# Design review: a minibinder for an Arthrobacter HPt domain-containing protein

Target, possibly a single domain of the protein: MAALPAAAPLVDPAALQDLGVQLDSPAVAKGFARDYTKMWDQRYRSLASALERGDLAGSMDAVLSLKTSSAMVGGLRLAQLAGELEGALRAGDMDHALSLLHDVAERGDETVDELQFSYVLWES

Starting binder, 63 residues: LSAREARIIVDDQREPILRDPSLAEKLLRYIEKQAAGLPPAEREAVIDTAREALEEVLREASQ

This is the structural model for those sequences.
Amino acid sequence: MAALPAAAPLVDPAALQDLGVQLDSPAVAKGFARDYTKMWDQRYRSLASALERGDLAGSMDAVLSLKTSSAMVGGLRLAQLAGELEGALRAGDMDHALSLLHDVAERGDETVDELQFSYVLWES
Amino acid sequence: LSAREARIIVDDQREPILRDPSLAEKLLRYIEKQAAGLPPAEREAVIDTAREALEEVLREASQ
């Protein structure tokens, strides 16, 4: 992934539109965004718990789930953070991975709020 | 996009696919587009993994 500017956007509205085009269904794209907001708390808790236990394999699964789901719905900042955390895990740097959790939690809560706002705006 | 990530994408959508099996084909198209920039061997591995994972979910949906 190319480096983003220091202040990458939380959610790219064009990404949700592009997802609808890619899936040939705006309704399916909205469903993915809705499901993302419902799953956020569980995804975060799974990642945090695995990191706290030192469970490298579980941490990798959780961070990849976070990364791919965030990218799908246009959560670019969170996808970037997940990629940084993935890199820390591959380097064996658990301290760095743990240091990213606060940012992940804050950006995730903001991403969910933004998706819920955007989702409401696209309903007629 | 790795084969591991492709399986995670499919597994994360297991319940939505069980509710609407037509989503499986759409999700495969999404994964194919995300893999388009990969070297051919890696792209094939990603797509094969996604297809296998989707077949497992669809088999469950037809019980």

The site was largely helical, with nonpolar target residues such as Leu19, Val28, Phe32, Leu64 and Met72 alongside polar Ser65 and Thr68 and charged Arg43, Asp61 and Lys67. The binder met it with helices 1 and 2. All structures and changes in binding described here were predicted computationally, and none was measured.

Each step made substitutions in the current lead, initially the starting binder, and was compared with it.

## Step 1: Arg4→Ala + Glu5→Phe

Predicted binding was far weaker. On binder helix 1, Arg4 and Glu5 had formed salt bridges with target Asp61 and Lys67, respectively, and both had rested against target Leu64. The variant could not be placed reliably, so the contacts gave no firm explanation.

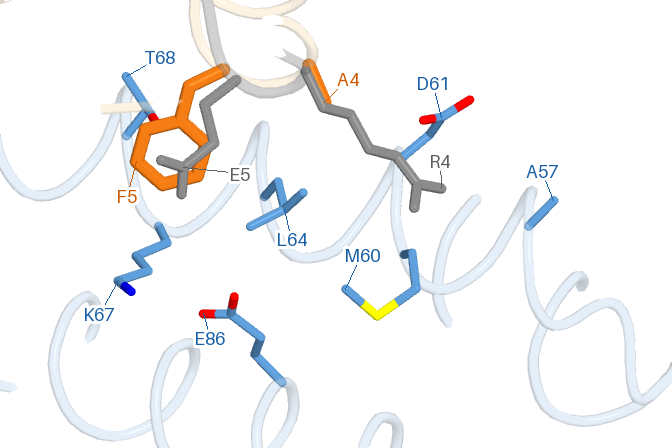
Arg4→Ala and Glu5→Phe, with old side chains in gray, new ones in orange, and target residues including Asp61, Leu64 and Lys67 in blue. Here and below, any dashes link polar atoms that lie close in one sampled model; the description keeps to bonds found in a majority of the models.

## Step 2: Leu23→Tyr + Lys26→Arg

This helix 2 pair ranked about the same and was not kept. Tyrosine preserved leucine's contact with target Val28, while arginine hydrogen-bonded to the backbone of target Leu23 and Asp24. Binder Arg29 gained a salt bridge to target Asp24, perhaps offset by binder Leu27 leaving target Phe32.

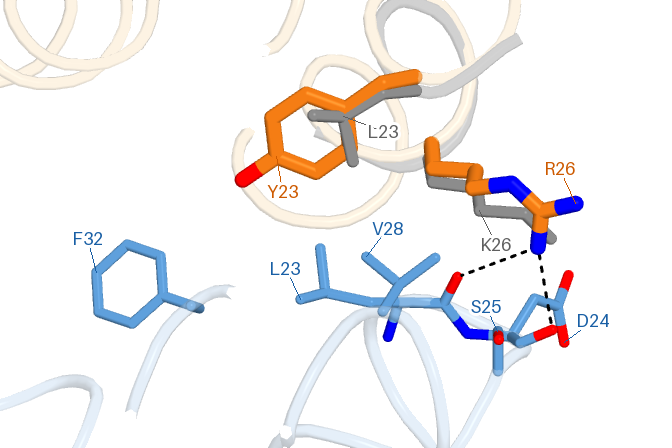
Leu23→Tyr and Lys26→Arg beside target Leu23, Asp24 and Val28.

## Step 3: Gln13→Ile + Glu44→Arg

A predicted gain made this the current lead. The pose shifted: binder position 13 moved from target Phe32 to Met72, which binder Ile9 also reached, and binder Asp12 settled against target Phe32. Position 44, on helix 3, had no lasting target contact before or after, so isoleucine's nonpolar fit against methionine was the likelier cause.

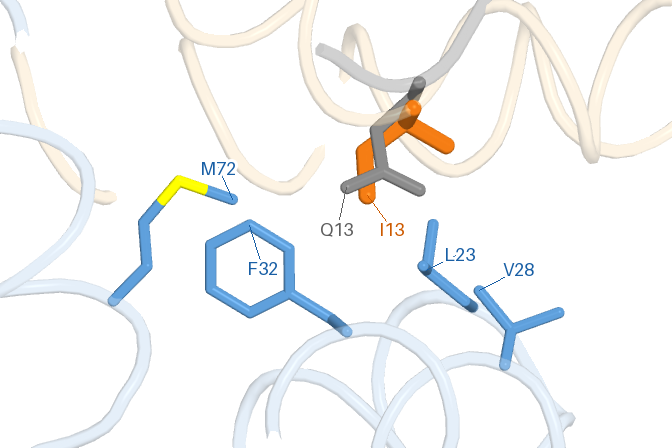
Gln13→Ile near target Phe32 and Met72, with the old binder laid onto the new pose.

## Step 4: Asp12→Glu + Leu27→Phe

The design ranked worse. Binder Glu12 kept the salt bridge to target Arg43 and hydrogen-bonded to target Ser65, while binder Phe27 extended to target Leu19 and Met72. Binder Ile13, however, lost target Met72, suggesting that the added bulk displaced useful packing.

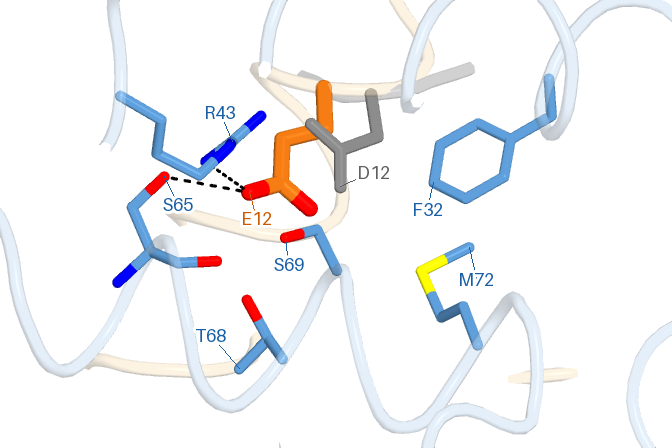
Asp12→Glu among target Phe32, Arg43, Ser65 and Ser69.

## Step 5: Ile13→Val + Lys26→Arg

Predicted binding weakened. Valine, a carbon smaller than isoleucine, only grazed target Met72. Arginine retained lysine's salt bridge with target Asp24 and added a backbone hydrogen bond to target Leu23, leaving looser packing at position 13 as the more plausible cost.

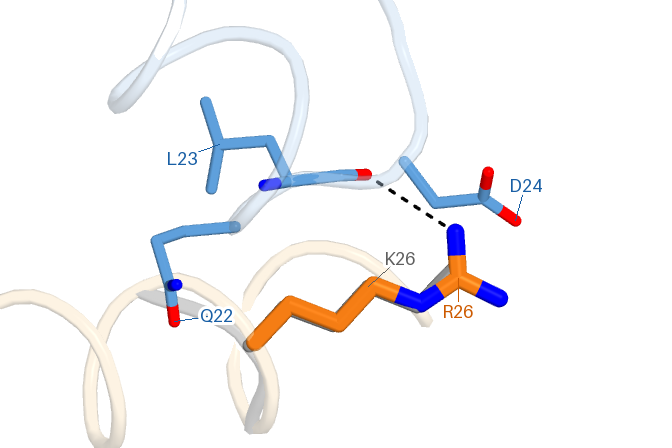
Lys26→Arg beside target Gln22, Leu23 and Asp24.

## Step 6: Pro16→Lys + Leu23→Met

The result was a predicted loss. Binder Lys16 touched target Val28 as proline had, and binder Met23 reached it too while staying against target Leu23. Binder Ile9 lost target Thr68, but the contacts offered no clear explanation.

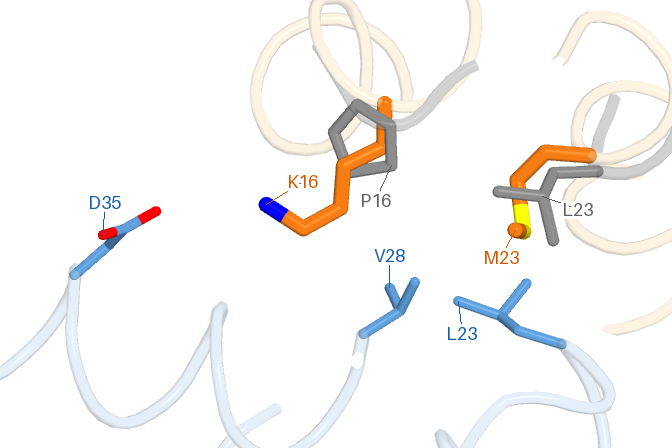
Pro16→Lys and Leu23→Met near target Leu23, Val28 and Asp35.

## Step 7: Ile9→Phe + Asp12→Met

These substitutions ranked far worse. Binder position 9 kept target Met72 but exchanged target Thr68 for Leu19. Methionine lay against target Phe32, Ser65 and Ser69 without aspartate's salt bridge. Placing a nonpolar chain beside those hydroxyls may have been costly, as may the larger ring.

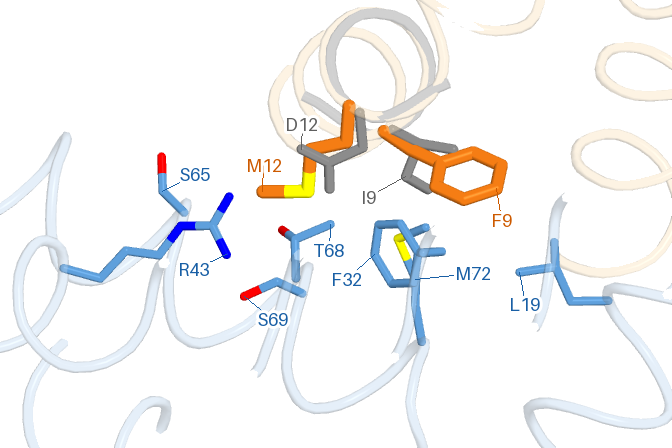
Ile9→Phe and Asp12→Met with target Leu19, Phe32, Ser65, Ser69 and Met72.

## Step 8: Glu5→Gln + Gln34→Met

Predicted binding was essentially unchanged, and the current lead stood. Binder Gln5 traded the salt bridge with target Lys67 for a hydrogen bond to target Thr68; removing a negative charge near target Glu86 may also have compensated. Binder Gln34 had only brushed target Asp18, and methionine found no stable partner.

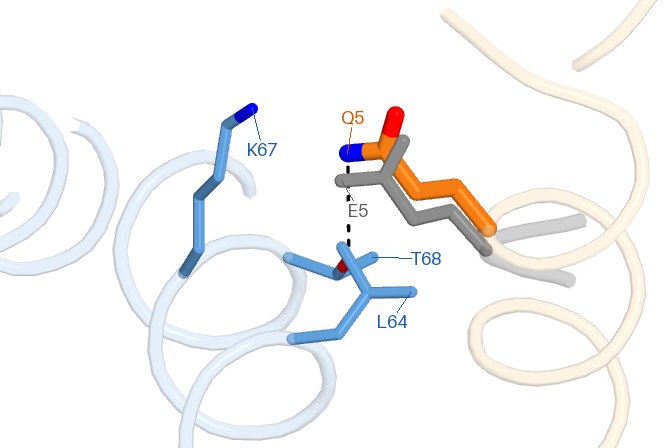
Glu5→Gln beside target Leu64, Lys67 and Thr68.

## Step 9: Leu23→Phe + Tyr30→Ala

A large predicted loss followed. Binder Leu23 had touched target Leu23, and binder Tyr30 had covered target Leu19 and Gln22. No dependable pose emerged. Since an aromatic residue at position 23 had been tolerated in step 2, removal of the Tyr30 ring was the stronger suspect.

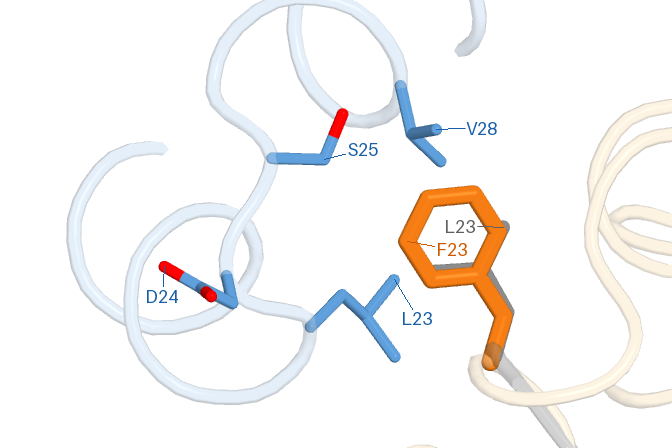
Leu23→Phe near target Leu23, Asp24 and Val28.

## Step 10: Ile8→Tyr + Ile13→Ser

Predicted binding was much weaker. Binder Tyr8 hydrogen-bonded to target Asp61 but lost isoleucine's contact with target Thr68, and binder Ser13 touched target Phe32 instead of Met72. The new bond apparently could not make up for the packing of the isoleucines.

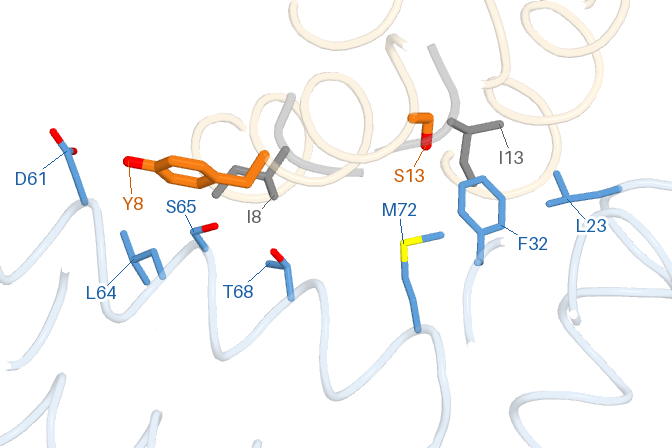
Ile8→Tyr and Ile13→Ser with target Phe32, Asp61, Thr68 and Met72.

## Step 11: Asp12→Asn + Gln34→His

Predicted binding was stronger, and this design became the current lead. Binder Asn12 gave up the salt bridge to target Arg43 but kept target Phe32, reached target Met72 and hydrogen-bonded to target Ser69. A compact neutral amide plausibly suited these partly nonpolar surroundings. Binder His34 gained a hydrogen bond to target Asp18, so either substitution could have contributed.

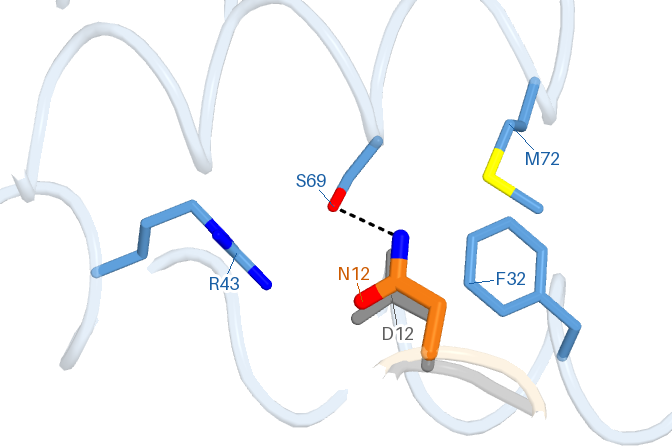
Asp12→Asn among target Phe32, Arg43, Ser69 and Met72.

## Step 12: Glu5→Trp + Lys26→Leu

The ranking held about level, and neither substitution was retained. Binder Trp5 leaned on target Thr68, shedding both the attraction to target Lys67 and the possible repulsion from target Glu86, which may have cancelled out. Binder Leu26 kept target Leu23 but lost target Asp24.

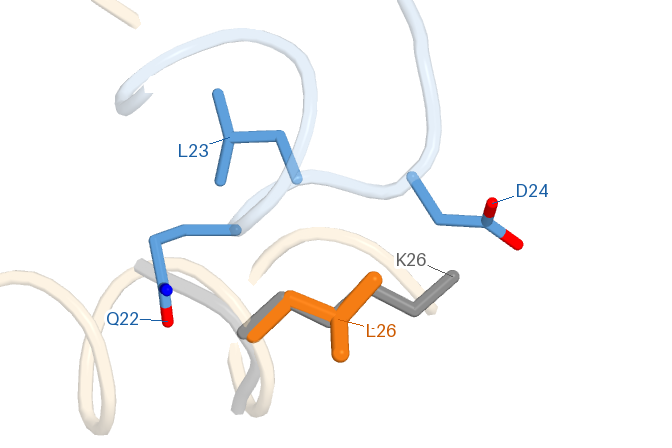
Lys26→Leu beside target Gln22, Leu23 and Asp24.

## Step 13: Arg4→Met + His34→Arg

There was no clear predicted change, so the current lead remained. Methionine preserved packing against target Leu64 without the salt bridge to target Asp61. Binder Arg34 lost the hydrogen bond to target Asp18 and only skimmed target Ala71 and Met72. Neither polar link appeared essential.

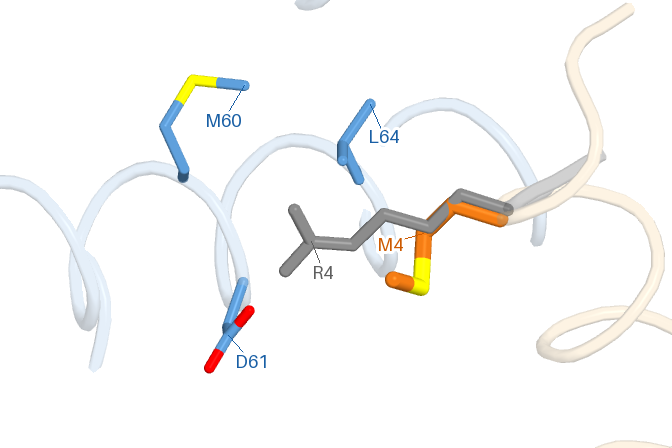
Arg4→Met near target Met60, Asp61 and Leu64.

## Step 14: Ile8→Met + Lys33→Leu

This variant ranked worse. Binder Met8 retained isoleucine's partners and added target Asp61, while binder Leu33 replaced a salt bridge to target Asp18 with packing against target Gln22. Binder Asn12 also lost its hydrogen bond to target Ser69; either polar loss could have mattered.

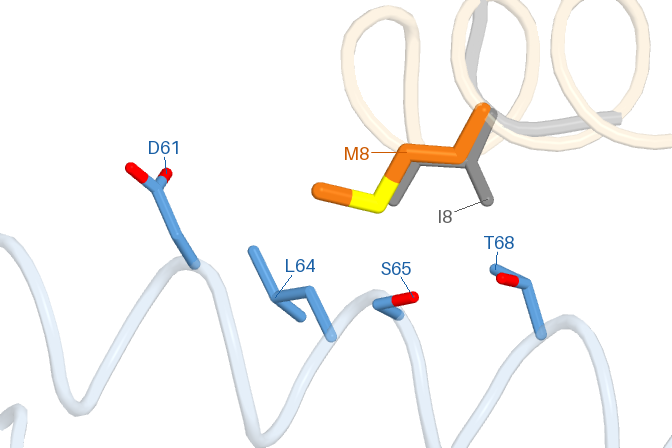
Ile8→Met against target Asp61, Leu64, Ser65 and Thr68.

## Step 15: Pro16→Tyr + Lys33→Tyr

The tyrosines brought a predicted loss. Binder Tyr16 kept target Val28 and added hydrogen bonds to target Asp35 and the backbone of target Gly31 and Phe32. These seemingly did not repay the loss of binder Lys33's salt bridge to target Asp18 and binder Asn12's bond to target Ser69.

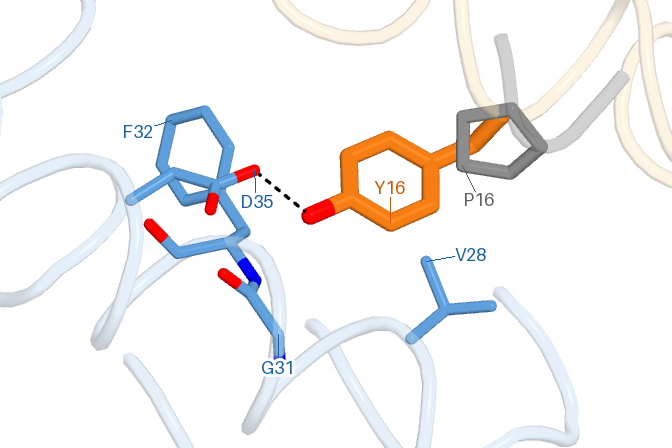
Pro16→Tyr with target Val28, Gly31, Phe32 and Asp35.

## Step 16: Pro16→Ile + Lys26→Leu

Binding was predicted to be weaker. Binder Ile16 reached target Phe32 as well as Val28, but binder Ile13 lost target Met72 and binder Asn12 switched its hydrogen bond to target Thr68. Lys26→Leu had been tolerated in step 12, suggesting that replacing proline disturbed how helix 1 sat.

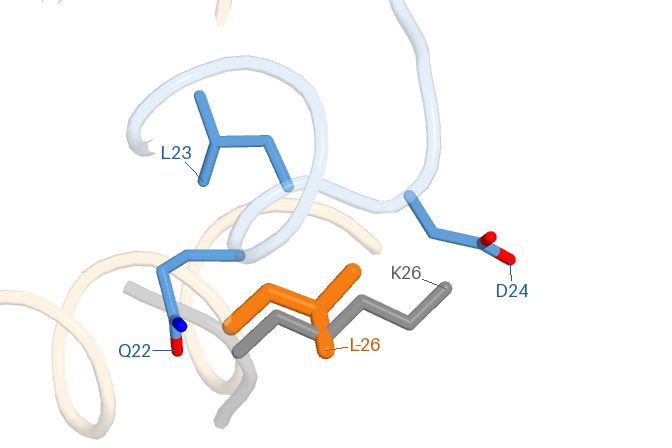
Lys26→Leu near target Gln22, Leu23 and Asp24.

## Step 17: Arg4→Gln + Ile13→Phe

The pair ranked far worse. Binder Gln4 lost the salt bridge to target Asp61, a loss tolerated in step 13. Binder Phe13 spread across target Leu19, Leu23, Val28, Phe32 and Met72, while binder Asn12 and Pro16 lost contacts. The ring probably crowded its neighbours out of place.

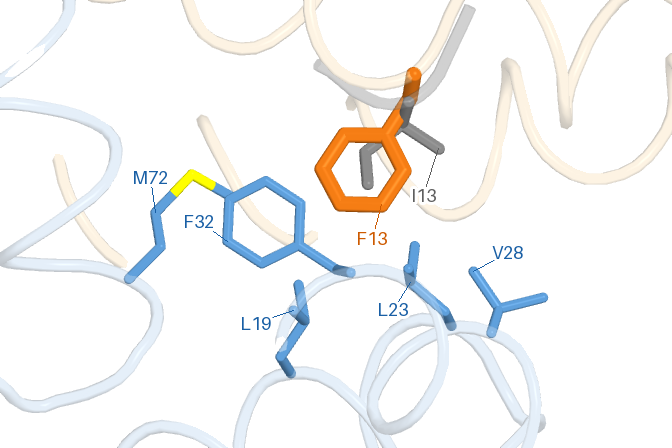
Ile13→Phe among target Leu19, Leu23, Val28, Phe32 and Met72.

## Step 18: Ile8→Ser + Asn12→Trp

Predicted binding fell. Serine kept target Thr68 but no longer covered target Leu64 and Ser65. Tryptophan reached target Met39 and Arg43 and hydrogen-bonded to target Ser65, yet left target Met72. Either lost packing at position 8 or excess bulk at 12 could have been responsible.

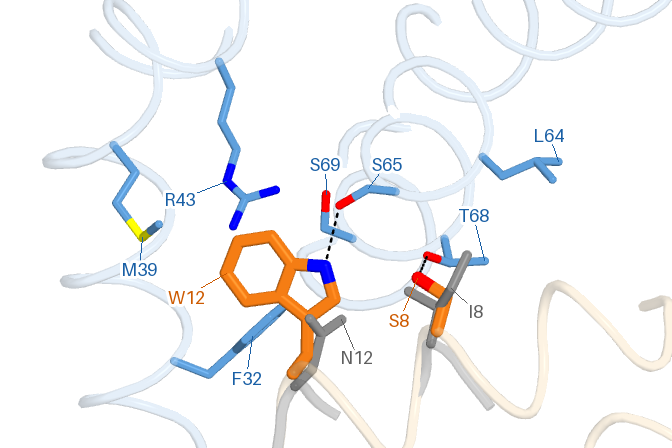
Ile8→Ser and Asn12→Trp with target Phe32, Met39, Arg43, Leu64 and Ser65.

## Final design: Asp12→Asn + Gln13→Ile + Gln34→His + Glu44→Arg

The best design came from step 11: LSAREARIIVDNIREPILRDPSLAEKLLRYIEKHAAGLPPAERRAVIDTAREALEEVLREASQ

It carried the substitutions of steps 3 and 11, ranked far better than the starting binder, and had a confidently predicted interface.

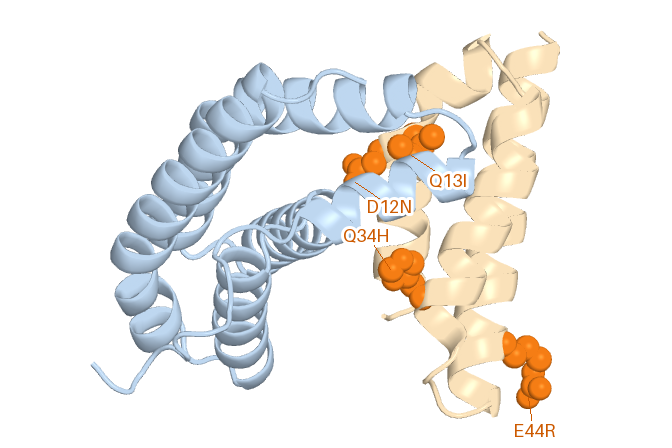
The final complex, with the target pale blue, the binder pale orange and side chains that differ from the start as orange spheres.

## What this target wants from a binder

Because substitutions came in pairs, preferences at single positions remained inferences. On binder helix 1, the predictions favored isoleucines at 8, 9 and 13, together covering target Leu64, Thr68 and Met72. They also favored a small neutral amide at 12, beside target Phe32 and Ser69, and proline at 16 against target Val28. On helix 2, they favored keeping leucines at 23 and 27 against target Leu23, tyrosine at 30 over target Leu19 and Gln22, and lysine at 33 opposite target Asp18.

Binder positions 4, 5, 26 and 34 were more permissive, although Arg4→Ala + Glu5→Phe brought a large predicted loss. The predictions disfavored designs that shrank Ile8, Ile13 or Tyr30, replaced Pro16 or Lys33, lengthened residue 12, or put aromatic rings at 8, 9, 13 or 27. Larger side chains often reached more of the target yet ranked worse, so preserving the fit around target Met72 and Ser69 appeared more valuable than adding contacts.